A phenylalanine in a loop, a few residues along from a pair of arginines and an aspartate, is the landmark of this site on the small ribosomal subunit protein bS16c. The binder is a nanobody, numbered sequentially along its chain. All structures here are predicted, and every outcome is computed from them rather than measured.

Target: MLKLRLKRCGRKKQPFYKIVVMNANSRRDGFAIEELGFYNPLNKTFKINKGRTIYRLKQGVQPTATLIDLLKKVNILTTPNIK

Starting nanobody: QVQLVESGGGLVQAGDSLRLSCAASGRTAKYYEDGWFRQALGKEREFVAVIDSSGSDTYYTDSVKGRFTISRDNAKNTVYLQMNSLKPEDTAVYYCARKLDDDDDDDDDDDANTYWGQGTQVTVSS

Backbone model:
């Protein structure tokens, strides 16, 4: 099925991530089915297409744990009552 | 290092079928994926279909499911896109692409192991 992943790009000391939808059976370096945005941890910039991301989540696309944290920060995922 | 040559595009009427071919040559890898993408005038390039190197795992964008079929012939190193029941909305330049598996964690750009064809125009008139 589909997964929502952070796909590493850039240099080893200067990481940059694409936010992508991929086939769950694709290998790590497979094609992104959709690119939804990016995250640069060095300067903390973050861009995501909220509408497309919400649509994919409603289709049952599963985000990785790291991406769940980012999606909560931008109010795409509601924070469950986690203590 | 990988060359991809598309063929089979053209002008057709709505409801017609076309079969695109993508002949690959050059560098190989144990694992890779092939895909078809398309770009309509004034729009960003979008994903259409993907197939793994074994041919057993495929995925399609929602708008083409049931109409398009991606397949491969590994003896000819060729990937196909069978497009049935074409609609004017399918009008675009169609690109094939191959992405080789890369285990190097020190990659500078995800596109380093991605190879694209030149594109072939598909035009569907109503």

That phenylalanine, target F31, is initially surrounded by the binder's E33, F37, A97, K99 and T114. Each design modifies the template, the best sequence so far, and substitutions always refer to the binder.

## Design 1: T58L, Y59F

In CDR2, T58 grazes target N23, while Y59 rests against target L2 and I33. The predicted stability is essentially unchanged, and the template stays. F59 keeps that packing and adds N23, but binder D57 and D62 lose hydrogen bonds to target N23 and Y55, respectively. In this pose, the tyrosine hydroxyl seems dispensable.

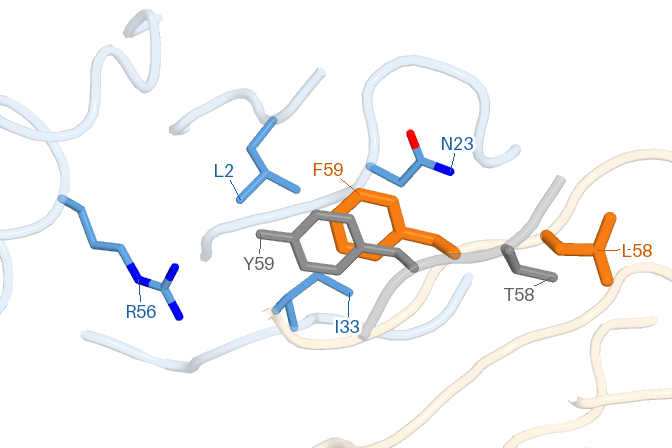
T58L and Y59F near target L2, N23, I33 and R56, with old side chains gray, new ones orange and target residues blue. Here and below, any dashes link polar atoms that lie close in one sampled model; the description keeps to bonds found in a majority of the models.

## Design 2: D101W

D101 in CDR3 forms a salt bridge with target R27 but lies near the like-charged target D29. Tryptophan brings a large predicted gain, and this design becomes the template.

W101 lies against target R27, D29 and G30 and hydrogen-bonds to D29. Broad ring contact and relief from repulsion probably outweigh the lost salt bridge. The pose also shifts: binder V50 now meets target F31 and I33, and binder Y59 hydrogen-bonds to the backbone of target M1.

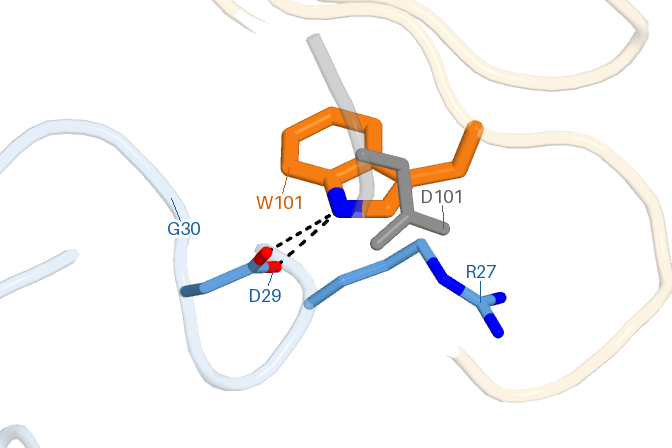
D101W with target R27, D29 and G30.

## Design 3: Y31A, Y59F

Y31 in CDR1 leans on target R27, and Y59 has its new bond to target M1. The pair is predicted to destabilize the complex greatly and is dropped. A31 hardly reaches R27, while F59, lacking a hydroxyl, loses the bond and retains only target L2 and I33. Either substitution could be responsible.

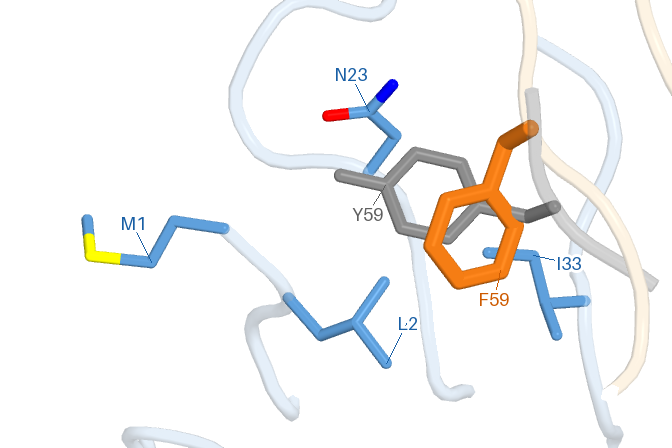
Y59F with target M1, L2, N23 and I33.

## Design 4: D34T, D104S

D34 in CDR1 only brushes target F31, as D104 in CDR3 does target R27. Together the substitutions are predicted to stabilize the complex, and both enter the template. Neither new side chain gains a contact, but the backbones of binder D109 and A112 now hydrogen-bond to target R28 and D29, respectively. The benefit may come indirectly, through CDR3 settling differently.

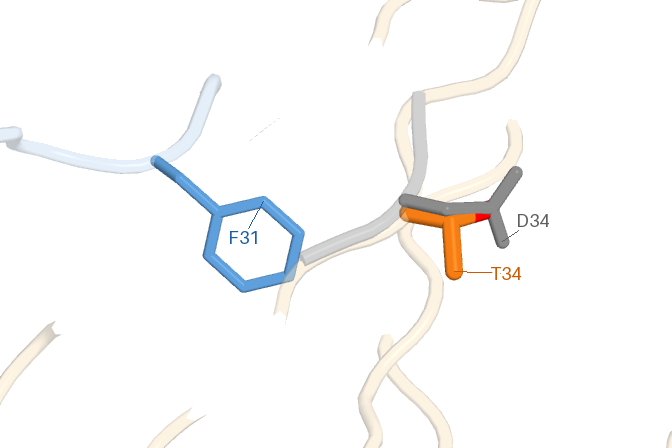
D34T with target F31.

## Design 5: L100D

L100 in CDR3 has no lasting contact with the target. Aspartate makes no appreciable predicted difference, so the template keeps leucine. D100 finds no partner either, which probably explains the tolerance.

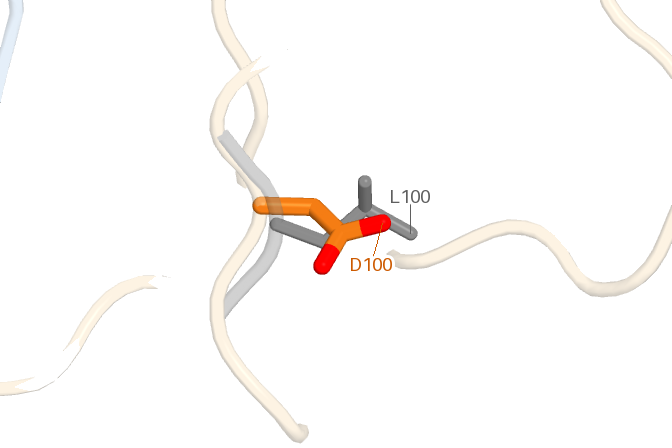
L100D, with no target residue close enough to draw.

## Design 6: D109L

D109 in CDR3 holds target R28 through a salt bridge and a backbone hydrogen bond. The result is a predicted loss, and the template stands. L109 merely skims target G10, and the backbone bonds from binder D106 and A112 also disappear. Leucine cannot pair with arginine's charge, which may loosen the surrounding loop.

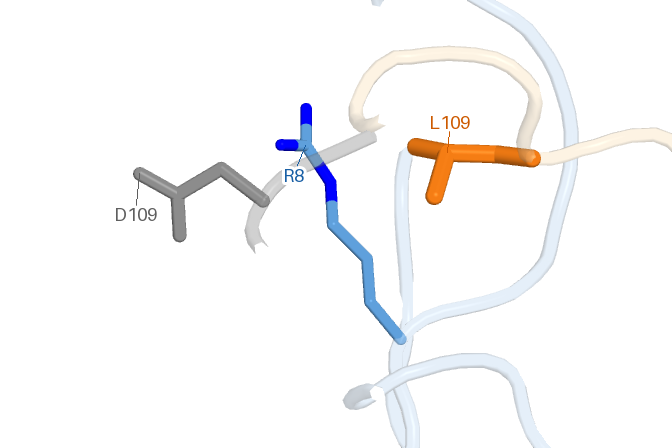
D109L with target R8, the old binder overlaid on the new pose.

## Design 7: D106F

The backbone of D106, also in CDR3, hydrogen-bonds to target R27. Phenylalanine is predicted to destabilize the complex and is not kept. F106 makes no steady contact, and binder D109 loses its backbone bond to target R28. The ring may disturb the loop's shape while offering nothing in return.

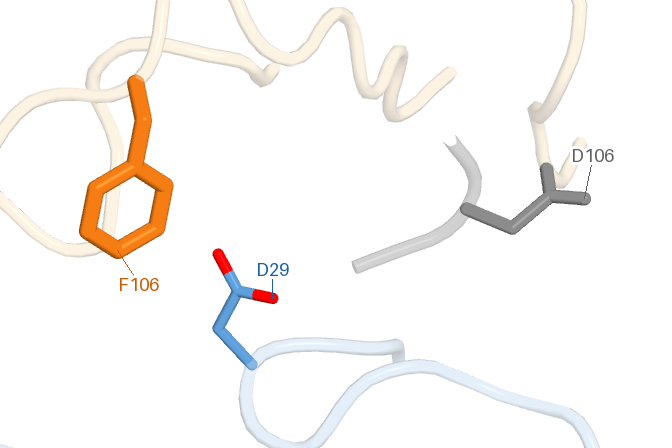
D106F with target D29, the old binder overlaid on the new pose.

## Design 8: E33L, A112D

E33 in CDR1 hydrogen-bonds to target S26 and the backbone of target F31, while also packing against F31. The backbone of A112 in CDR3 bonds to target D29. A large predicted loss follows, leaving the template as it was.

No reliable pose emerges, so the new contacts are unknown. Leucine cannot make glutamate's side-chain hydrogen bonds, and D112 could bring negative charge near target D29; either might be the cause.

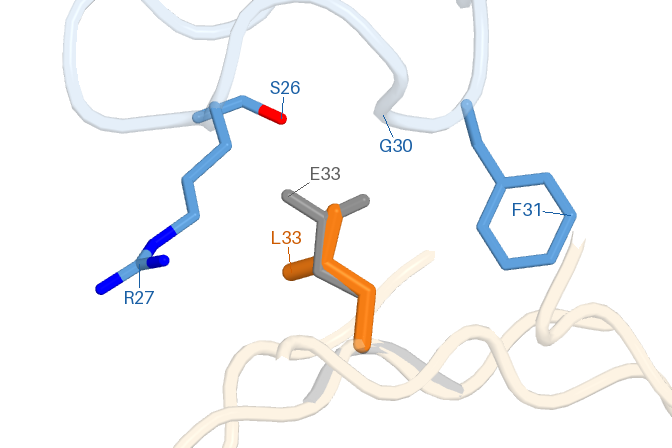
E33L with target S26, R27, G30 and F31, the variant overlaid on the template's pose.

## Design 9: T34D, D57E, L100D, S104D

D57 in CDR2 hydrogen-bonds to target N23 and N25 and packs against N23. T34 grazes target F31, while L100 and S104 have no steady partners. The combination yields a predicted gain and becomes the template, undoing both substitutions from design 4.

E57 keeps the hydrogen bonds and shifts its packing to N25, and the other positions gain no contacts. Glutamate's longer reach may suit these asparagines, but this design cannot isolate its contribution.

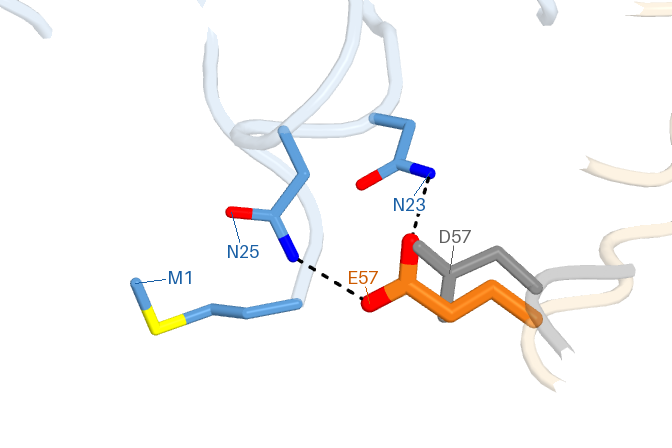
D57E with target M1, N23 and N25.

## Design 10: D111V

D111 in CDR3 sits near target D29, acid beside acid. With valine, predicted stability holds level, and the template is retained. V111 scarcely touches D29, and although nearby binder residues pick up contacts with target R27 and R28, no net benefit appears. The repulsion was probably minor.

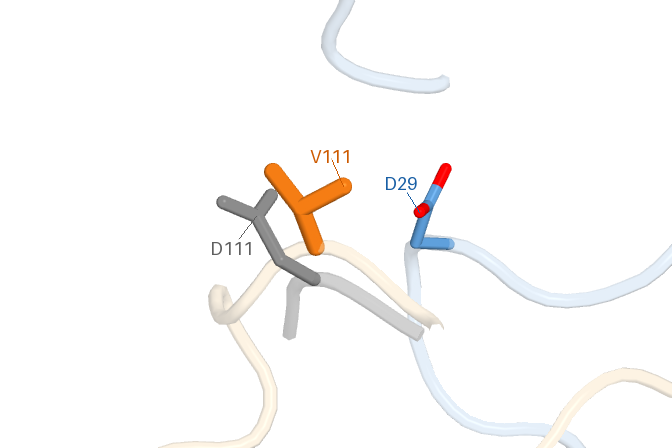
D111V with target D29.

## Design 11: E33D, V50F, Y59F, A112N

E33 bonds to target S26 and F31, V50 in CDR2 touches target F31 and I33, Y59 bonds to target M1, and A112 to target D29. This set is predicted to destabilize the complex severely and is discarded.

The shorter D33 keeps the S26 bond but misses the F31 backbone. F59 loses M1, N112 loses D29, and F50 adds packing on target N23. The missing hydrogen bonds plausibly outweigh that addition, though no single substitution can be blamed.

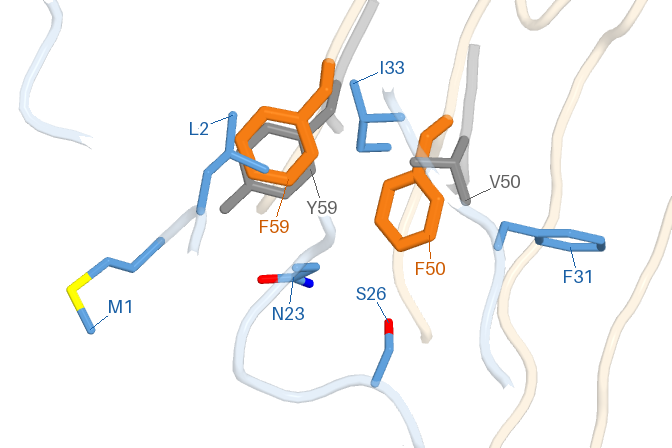
V50F and Y59F with target M1, L2, N23, S26, F31 and I33.

## Design 12: Y59V

Y59 spans target M1, L2, N23 and I33, with its hydrogen bond to the M1 backbone. Valine gives a predicted loss, so tyrosine stays. V59 keeps the other partners but loses M1, and binder V50 parts from target I33. Tyrosine's reach and hydroxyl appear useful in the pose adopted since design 2, which would explain why design 1 could spare the hydroxyl.

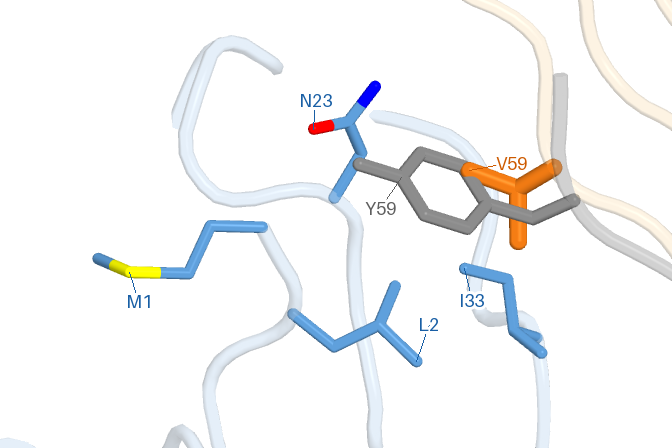
Y59V with target M1, L2, N23 and I33.

## Design 13: E33P, D110I

E33 bridges target S26 and F31, whereas D110 in CDR3 only skims target R28 and D29. The predicted loss is large, and neither substitution is kept. The pose is too uncertain to read contacts from. Proline cannot supply glutamate's hydrogen bonds and may distort the backbone, making it the likelier cause, although D110I is untested alone.

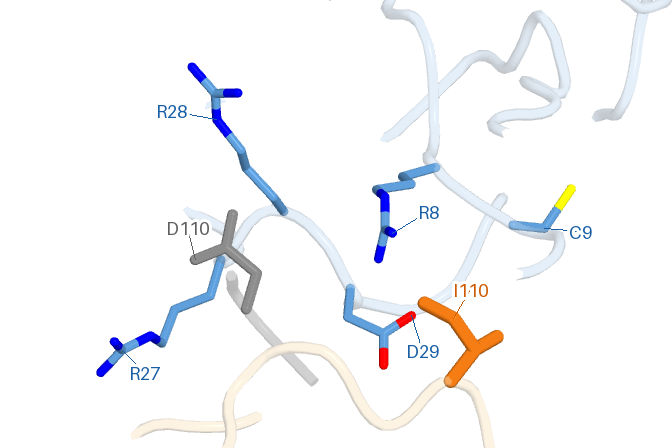
D110I with target R8, C9, R27, R28 and D29, the variant overlaid on the template's pose.

## Design 14: D111R

This substitution reverses the charge of D111, next to target D29. The complex is predicted to be about as stable as before, and the template remains. R111 makes only glancing contact with D29 and forms no salt bridge. As valine also suggested, charge here seems to matter little.

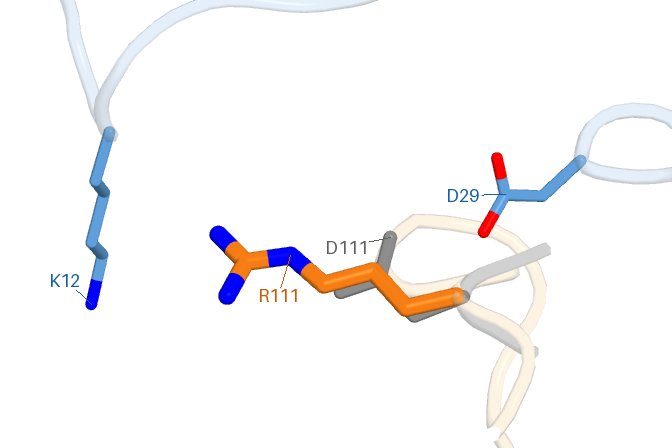
D111R with target K12 and D29.

## Design 15: R98Y

R98 in CDR3 makes marginal contact with target F31. Tyrosine is predicted to destabilize the complex and is set aside. Y98 is equally marginal, and binder E57 stops packing on target N25. These contacts do not clearly explain the result.

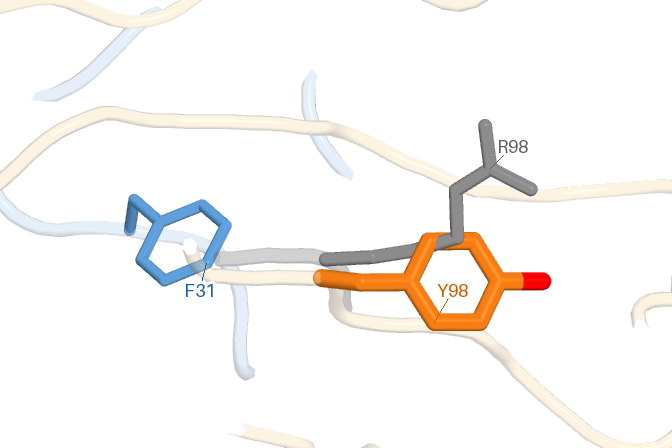
R98Y with target F31.

## Design 16: E57L

E57 hydrogen-bonds to target N23 and N25 and lies against N25. Leucine produces a large predicted loss, so the template keeps glutamate. L57 preserves the packing but neither hydrogen bond. The asparagine amides appear to need a polar partner, which aspartate and glutamate both provide.

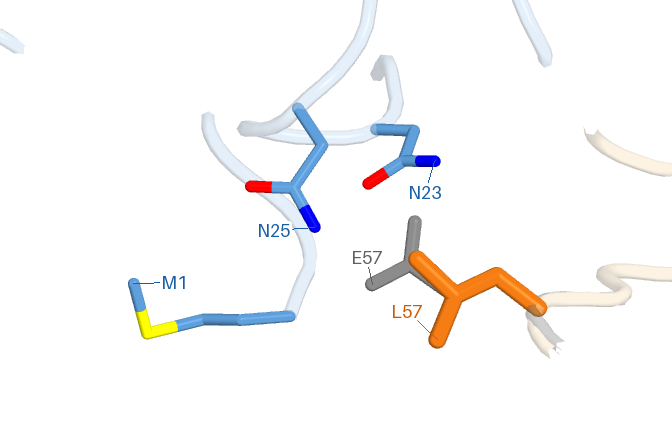
E57L with target M1, N23 and N25.

## What the target wants

The best overall is design 9, which differs from the start by D57E, L100D and D101W. It shows a large predicted gain over the starting nanobody, and its modelled interface is moderately confident.

Final nanobody: QVQLVESGGGLVQAGDSLRLSCAASGRTAKYYEDGWFRQALGKEREFVAVIDSSGSETYYTDSVKGRFTISRDNAKNTVYLQMNSLKPEDTAVYYCARKDWDDDDDDDDDDANTYWGQGTQVTVSS

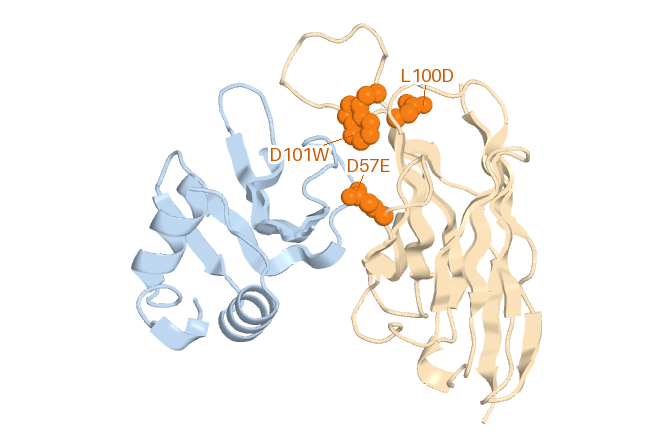
The final complex, with the target pale blue, the binder pale orange and side chains that differ from the start as orange spheres.

The predictions favor tryptophan at binder position 101, covering target R27, D29 and G30, and an acidic side chain at binder 57 to hydrogen-bond with target N23 and N25. They also favor tyrosine at binder 59, reaching the backbone of target M1. Glutamate at binder 33, bridging target S26 and F31, looks worth keeping: every design replacing it suffers a large predicted loss, though each carries other substitutions too.

Around these polar contacts, binder F37, F47, V50 and A97 provide nonpolar packing for target F31 and I33. Binder Y31 rests on target R27, and A112 meets target D29.

Binder positions 100 and 111 tolerate the substitutions tried. The predictions argue against leucine at 57, valine at 59, tyrosine at 98, and the hydrophobic replacements tried at 106 and 109. Added bulk seems to pay only where it finds target surface to cover without sacrificing the hydrogen bonds that position the binder.